# Remodelling a minibinder against a DUF4398 domain-containing protein

The target was a DUF4398 domain-containing protein from a Verrucomicrobiota bacterium.

Target sequence: MRTTKTTRATVICMVLSGCVALTACKRASDEPRLETKNPKVAASQLEQAFASAPSDVAEQAKAAAQAMQAGEYERAITSLEAVRGQENLTLEQGMAVHSSVVSMEAKLIQAIQAGDPNAKRAYELLKALKRN

Starting binder sequence: VIDELYYRINKLMQKASQSGPDAELFQFLTQQFEEILELAERAEEDDEEGSEEERELMLELLESRMEVLTDFIESYMKKS

The predicted pose of the binder on its target:
């Protein structure tokens, strides 16, 4: 029974082919605008993106950023989901929230591989919250 | 599931391109998609040396990244 493995291999091959084309276009921008791997840097960018937001939304973003900087995984994830659920986010604000979630995921995976049980719990929470 | 998310992401990126999106948005989406491709490559490389647990974790991360990006694009398209 290798049908599922074959299907995934096929998808990965198509994705890799697309990567070659995207690599050629990648040279147009050498400086990524938003951090996707370091939660502490992403937290600063998150606060900056929400600096002009209404005070209740800005406070939620600040709480998420503080949790990200403190390494409080579960609190950060919960706060980011609350911010992501806000309406009327600008494009910049939406991109900052996305990058913050992605940065937290990257950190959680590294921490889980290093044996941090708090990171494993937080990652399970993240998966549960993404359903809606 | 991953095949479906990949298809949806490509459709959404094509739609955004046709609507004349900001160059900033396109650079951001391209960056996110490139990172998804890197995760897919890493998941394939983590074949027989690593544990089954590590492989499953990388595949779950890939799926999560694709879902988060899909949700972001859909939210943006709904807003506009």
């Amino acid at each position: 029974m290798r049908t599922t493995k074959t299907t995934r291999a096929t998808v990965i091959c198509m994705v890799l082919s697309g990567c070659v084309a995207l690599t050629a276009c990648k040279r147009a921008s050498d400086e990524p605008r938003l951090e996707t791997k370091n939660p502490k840097v992403a937290a600063s960018q998150l606060e900056q993106a929400f600096a002009s937001a209404p005070s209740d939304v800005a406070e939620q973003a600040k709480a998420a950023a503080q949790a990200m900087q403190a390494g409080e995984y579960e609190r950060a994830i919960t706060s980011l989901e609350a911010v992501r659920g806000q309406e009327n986010l600008t494009l910049e604000q939406g991109m900052a929230v996305h990058s913050s979630v992605v940065s937290m995921e990257a950190k959680l995976i590294q921490a889980i591989q290093a044996g941090d049980p708090n990171a494993k719990r937080a990652y399970e929470l993240l998966k549960a919250l993404k359903r809606n | 599931v991953i095949d479906e998310l990949y298809y949806r992401i490509n459709k959404l990126m094509q739609k955004a391109s046709q609507s004349g999106p900001d160059a900033e948005l396109f650079q951001f989406l391209t960056q996110q998609f490139e990172e998804i491709l890197e995760l897919a490559e890493r998941a394939e490389e983590d074949d027989e040396e690593g544990s089954e647990e590590e492989r499953e974790l990388m595949l779950e991360l890939l799926e999560s990244r694709m879902e988060v990006l899909t949700d972001f694009i859909e939210s943006y398209m709904k807003k506009s």

Nothing was measured in the lab: every structure was predicted, and every effect was judged by computation.

## D3P+Q27N+Q31A+E35S

The predicted consequence of D3P+Q27N+Q31A+E35S was a loss in complex formation. The binder's D3, on helix 1, and Q27 and Q31, on helix 2, had only grazed the target, while E35 had hydrogen-bonded to target T36. Serine may be too short for that bond, and proline can disturb a helix, but the mutant could not be placed reliably enough to tell. The starting sequence remained the working design.

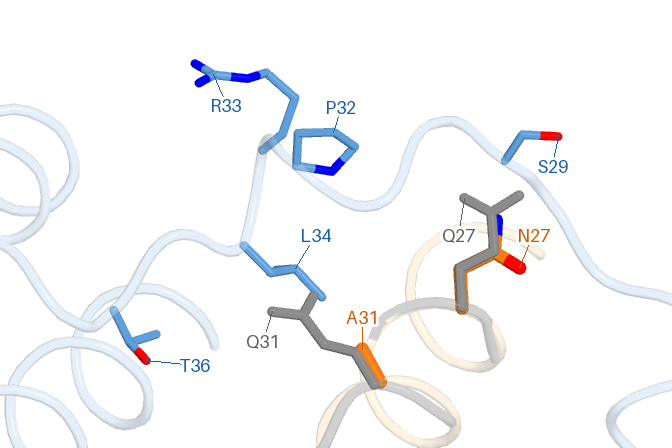
Q31A and Q27N near target S29, R33, L34 and T36, with old side chains gray, new ones orange and target residues blue. Throughout, dashed lines are the polar contacts of just the one model drawn; the text counts only contacts that most of the models share.

## F28Y+L61H

With F28Y+L61H, predicted binding came out stronger. On helix 2, F28 had rested against target L34, M95 and H98. Tyrosine kept those contacts and added hydrogen bonds to H98 and the backbone of M95 and S99, although binder Q32 lost its bond to H98. On helix 3, H61 lay against target E105 and I109, as leucine had. The new hydroxyl was the likelier contributor, though neither replacement was tested alone. Both entered the working design.

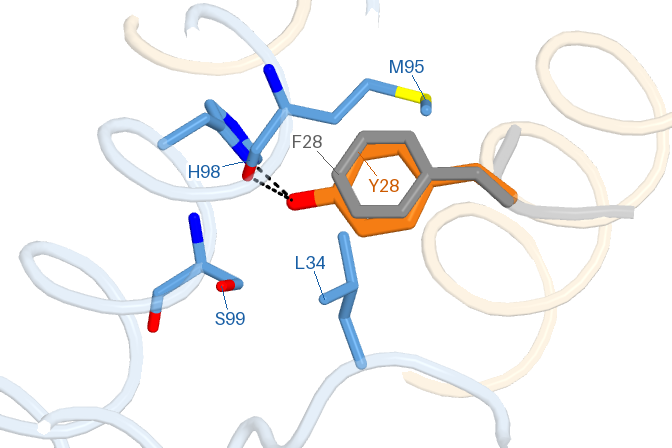
F28Y among target L34, M95, H98 and S99, with the old binder laid onto the new pose.

## E41R+H61R

The E41R+H61R mutant showed essentially unchanged binding in the model. Position 41, on helix 2, went from no stable contact to brushing target L16. R61 held target I109 but left E105, which binder R65 now touched. The added positive charge formed no salt bridge, and the mutant was set aside.

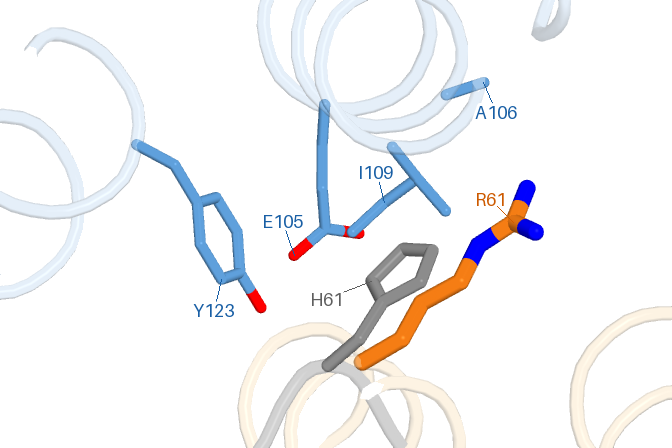
H61R beside target E105, A106, I109 and Y123.

## F26L+H61Y

F26L+H61Y was predicted to be neutral for binding. Shrinking F26 on helix 2 removed its contact with target L22, while the larger ring at 61 added target A106 to E105 and I109. The binder shifted, its E67 pairing with target K130 and its Y28 slipping off S99. Gains and losses may have cancelled, and neither replacement was kept.

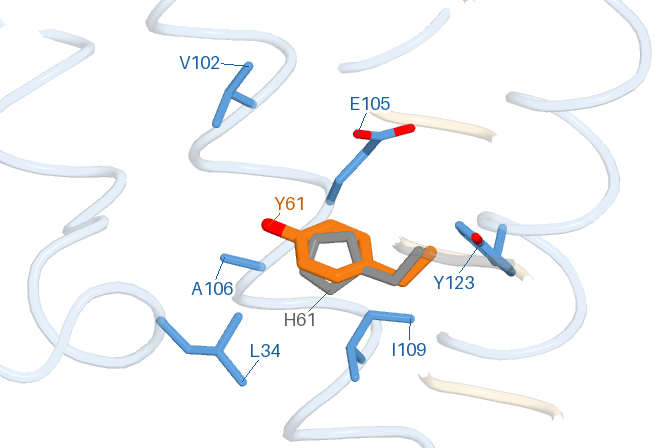
H61Y near target V102, E105, A106 and I109.

## Q14N+F33N+E41N

Q14N+F33N+E41N made no appreciable difference to predicted complex formation. Binder Q14, on helix 1, and E41 had no lasting contacts, nor did their replacements. Asparagine at 33 gave up the phenylalanine's contact with target V15, and the pose moved. That hydrophobic contact appeared dispensable, but the working design stayed as it was.

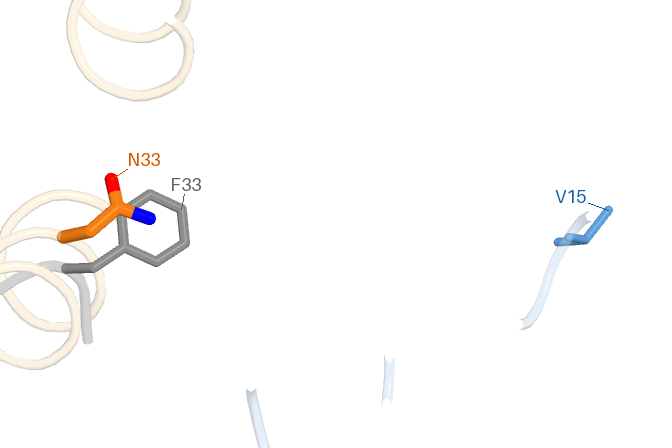
F33N and target V15.

## Q27N+Y76W

With Q27N+Y76W, computed binding was about equal to the working design's. N27 just reached target S29. Late in helix 3, tryptophan kept the contact of Y76 with target L91 and added T90 in a shifted pose. There seemed to be room for a larger ring but no reward for it, and the pair was dropped.

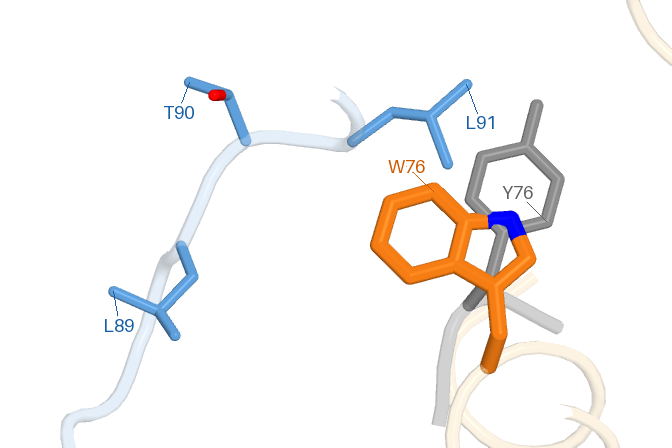
Y76W beside target L89, T90 and L91.

## L69I+F72L

The L69I+F72L mutant showed no real change in predicted binding. On helix 3, I69 settled against target H98, which leucine had only skimmed, and L72 covered target G94, M95 and H98 as phenylalanine had. The binder moved, and its H61 gained a hydrogen bond to target E105. Aliphatic side chains apparently sufficed in this setting, but were not adopted.

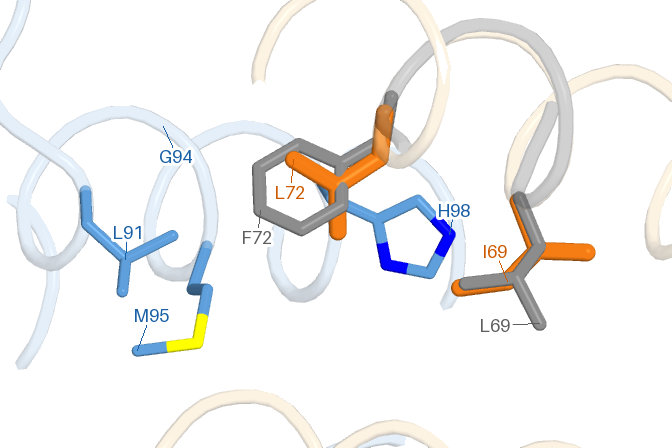
F72L and L69I near target L91, G94, M95 and H98.

## Y28W+E44W

Y28W+E44W was predicted to destabilize the complex. W28 still lay against target L34, M95 and H98 and hydrogen-bonded to S99, but the tyrosine's bonds to H98 and the M95 backbone were gone. The pose shifted, drawing binder F72 off H98. W44, on helix 2, went from no contact to grazing target T4. A bulky indole probably could not reproduce the hydroxyl's geometry at 28, and tyrosine stayed.

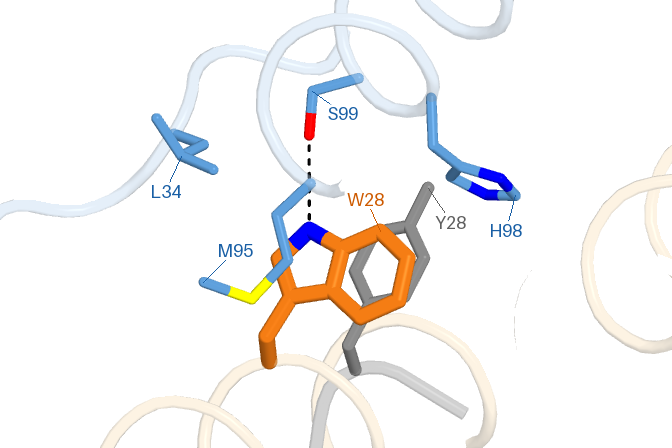
Y28W among target L34, M95, H98 and S99.

## Q18E+L25V

For Q18E+L25V, the prediction was a gain in complex formation. Position 18, on helix 1, made no steady contact either way. On helix 2, L25 had touched target L91, and valine touched M95 as well. As the binder resettled, its F72 reached target L91 and its Y76 reached L89 and G94, while Y28 lost its bond to the M95 backbone. The smaller valine may have let helix 3 seat more closely. Both replacements were carried forward.

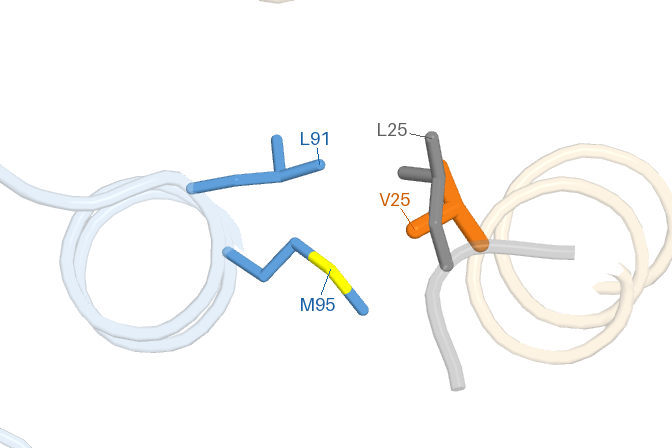
L25V beside target L91 and M95.

## E41S+L57V+R65A+E67M

With E41S+L57V+R65A+E67M, predicted binding came out much weaker, and no trustworthy pose emerged. On helix 3, L57 had lain against target I109, I112 and Y123, and R65 against V102, whereas E41 and E67 had contributed little direct contact. Shortening both packing side chains plausibly undermined this end of the interface, though the four effects could not be separated. The mutant was discarded.

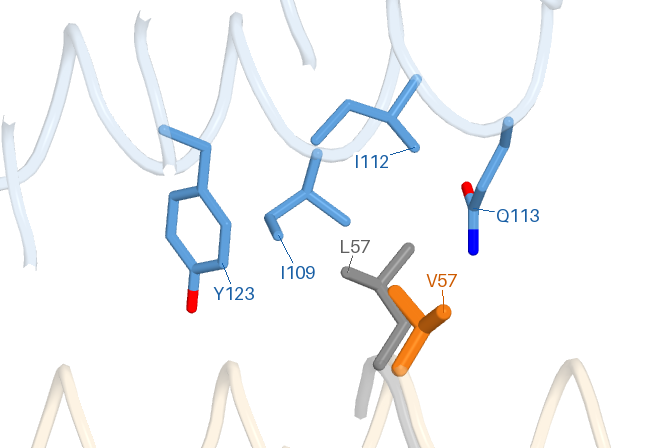
L57V near target I109, I112 and Y123, with the mutant laid onto the earlier design's pose.

## L39I+E60D+S64E+V68D

The L39I+E60D+S64E+V68D mutant showed improved binding in the model. Position 39, on helix 2, stayed clear of the target. On helix 3, D60 preserved the glutamate's salt bridge to target K127 and still hydrogen-bonded to Y123. S64 had hydrogen-bonded to target E105 and K130, and V68 had leaned on H98 and K130; now E64 and D68 both formed salt bridges with K130. Both also sat near the like-charged E105, but pairing with the lysines apparently outweighed that repulsion. All four joined the working design.

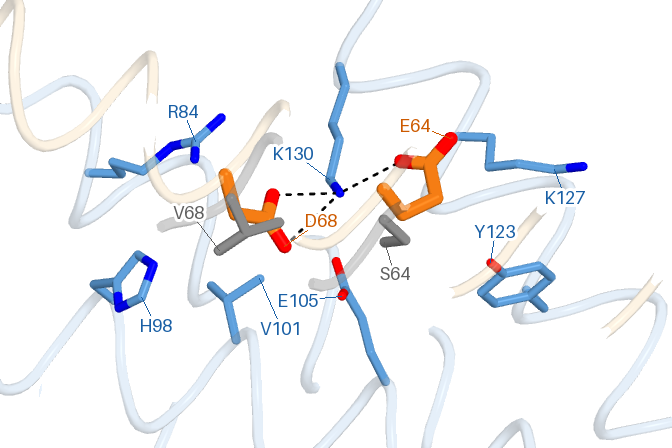
S64E and V68D near target H98, E105, K127 and K130.

## E35S+H61Q+E64H

E35S+H61Q+E64H was computed to be destabilizing. S35 lost the hydrogen bond to target T36, while Q61 kept I109 and added E105 and Y123. H64 exchanged the salt bridge with target K130 for a hydrogen bond to E105, and in the altered pose binder F72 left target L91 and G94. Relieving the repulsion seemingly did not repay these losses, so the mutant was not kept.

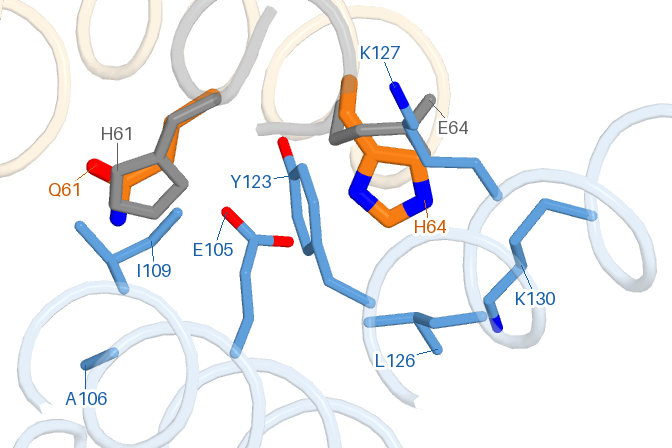
E64H and H61Q near target E105, I109, Y123, K127 and K130.

## D60H+D71Q+F72L

D60H+D71Q+F72L brought a predicted loss in complex formation. H60 gave up the salt bridge to target K127 and the hydrogen bond to Y123. Q71, on helix 3, turned a faint contact with target R84 into a hydrogen bond. L72 lost target L91 and M95, and binder Y76 also loosened. Since F72L had been tolerated before, the missing salt bridge was a natural suspect, though phenylalanine now had more contact to lose. The working design stood.

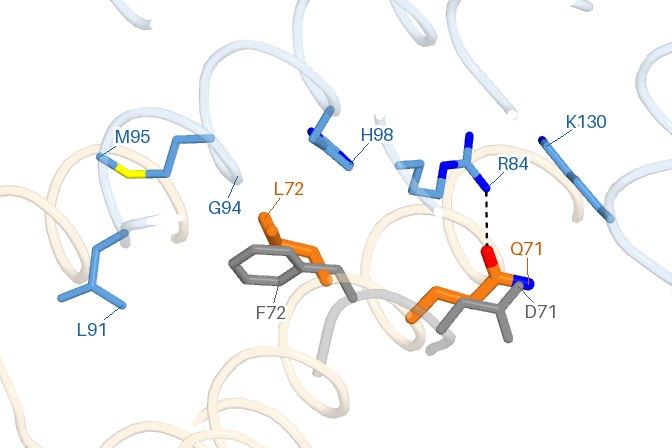
F72L and D71Q near target R84, L91, G94, M95 and H98.

## D68V+L69V+D71Q

With D68V+L69V+D71Q, binding was predicted to be weaker than for the working design. Valine at 68 regained target H98 but could only rest against K130, without a salt bridge. Positions 69 and 71 remained marginal, while binder F72 lost target L91 and Y76 lost L89 and T90. The result suggested that charge served better than hydrophobic contact at 68, and aspartate was retained.

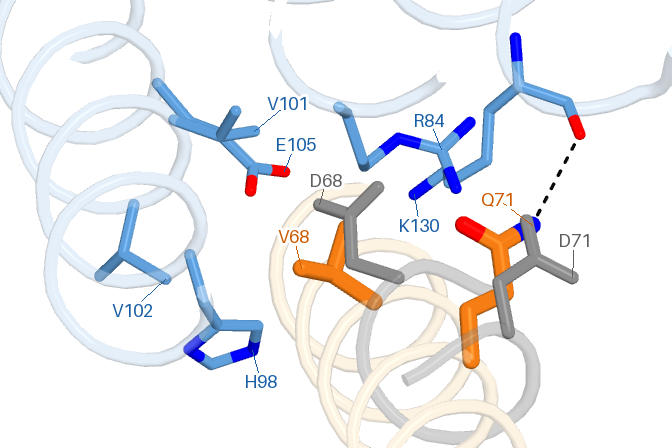
D68V and D71Q near target R84, H98, E105 and K130.

## D68W+L69R

The D68W+L69R mutant showed sharply reduced predicted binding, with no dependable pose. It removed the salt bridge from binder D68 to target K130 and put a long cation where L69 had skimmed target H98. Two bulky side chains may also have crowded the interface, but that could not be checked. Neither was kept.

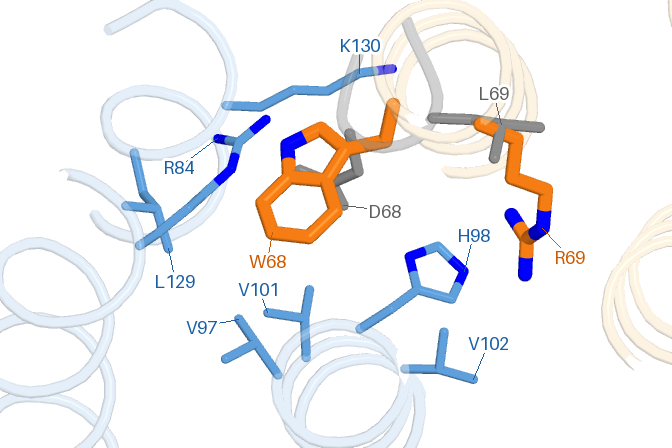
D68W and L69R near target H98, V101, V102 and K130.

## V25L+D68N+L69Y

V25L+D68N+L69Y was destabilizing in the prediction. L25 touched target L91 as valine had, and Y69 only brushed H98. N68, similar to aspartate in shape but uncharged, lost the salt bridge to target K130. The binder shifted, its F72 leaving target L91 and its Y76 leaving L89, undoing gains that had accompanied L25V. Either the lost charge or the restored leucine could have been responsible, and the mutant was set aside.

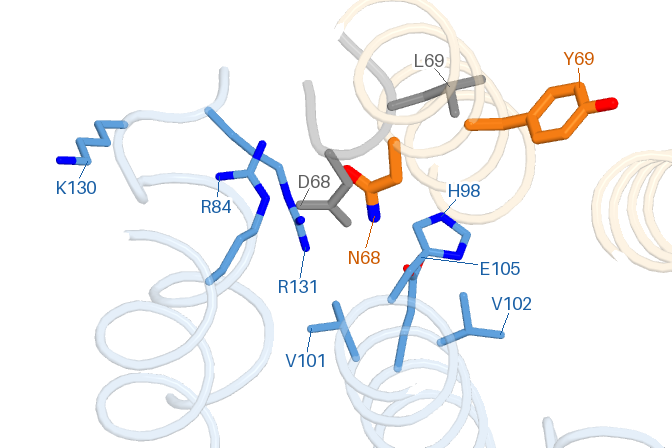
D68N and L69Y near target H98, V101, E105 and K130.

## E34I+D68S+F72E

The modelled consequence of E34I+D68S+F72E was a large loss in complex formation, leaving no credible pose. Binder E34, on helix 2, had made no lasting contact. Serine removed the charge facing target K130, and glutamate introduced one where F72 had covered target L91, G94, M95 and H98. Burying a carboxylate on that largely nonpolar surface would probably be costly. The working design was unchanged.

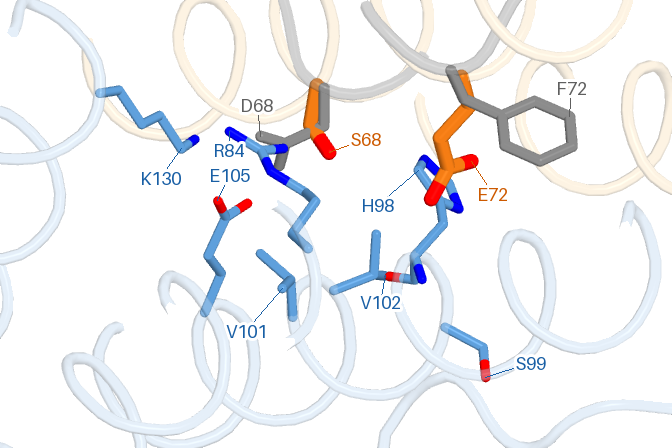
D68S and F72E near target H98, E105 and K130, with the mutant laid onto the earlier design's pose.

## V1S+E41R+K78R

With V1S+E41R+K78R, predicted binding came out stronger. Binder positions 1 and 78, in the terminal loops, and 41, on helix 2, made no steady target contact before or after, and V25 lost its contact with target L91. The contacts did not explain the gain. All three replacements were kept.

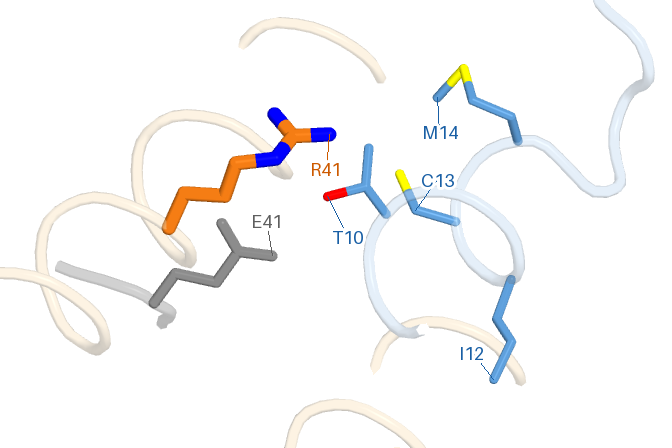
E41R with target T10, I12, C13 and M14.

## The final design

That mutant was the best overall, with a confidently modelled interface and far better predicted binding than the starting design. It carried V1S+Q18E+L25V+F28Y+L39I+E41R+E60D+L61H+S64E+V68D+K78R.

Final binder sequence: SIDELYYRINKLMQKASESGPDAEVFQYLTQQFEEILEIARRAEEDDEEGSEEERELMLDHLEERMEDLTDFIESYMRKS

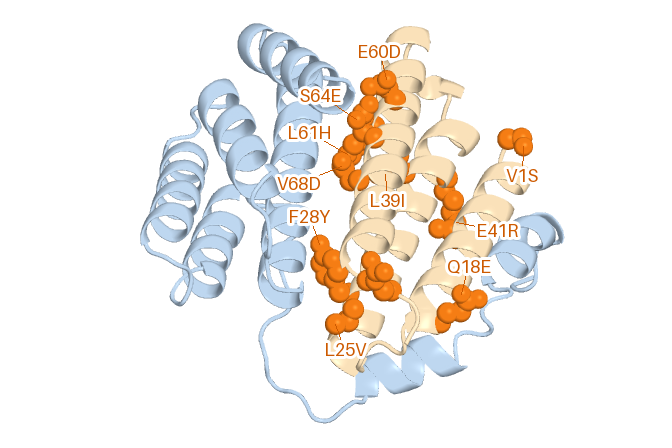
The whole final complex, with the target pale blue, the binder pale orange and side chains that differ from the start as orange spheres.

## What the predictions favor

Binder helices 2 and 3 carried the interface. The predictions favor tyrosine at 28, packing against target L34 and M95 and hydrogen-bonding to H98 and S99, with binder Q32 against H98 and E35 bonded to target T36. They favor hydrophobic rings at 72 and 76 over the target's L89 to H98 stretch, perhaps helped by a small valine at 25.

Along helix 3, they favor acids at 60, 64 and 68 facing target K127 and K130, even with E105 nearby. Binder L57 supplies hydrophobic contact with target I109 and I112, and R65 lies against V102. Position 61, beside I109, accepted histidine, arginine or tyrosine about equally.

The changes to avoid are removing those acids, shortening 35, 57 or 65, and placing tryptophan at 28, a charge at 72 or bulky residues at 68 and 69. Each came with other replacements, so these cautions remain inferences from predicted combinations.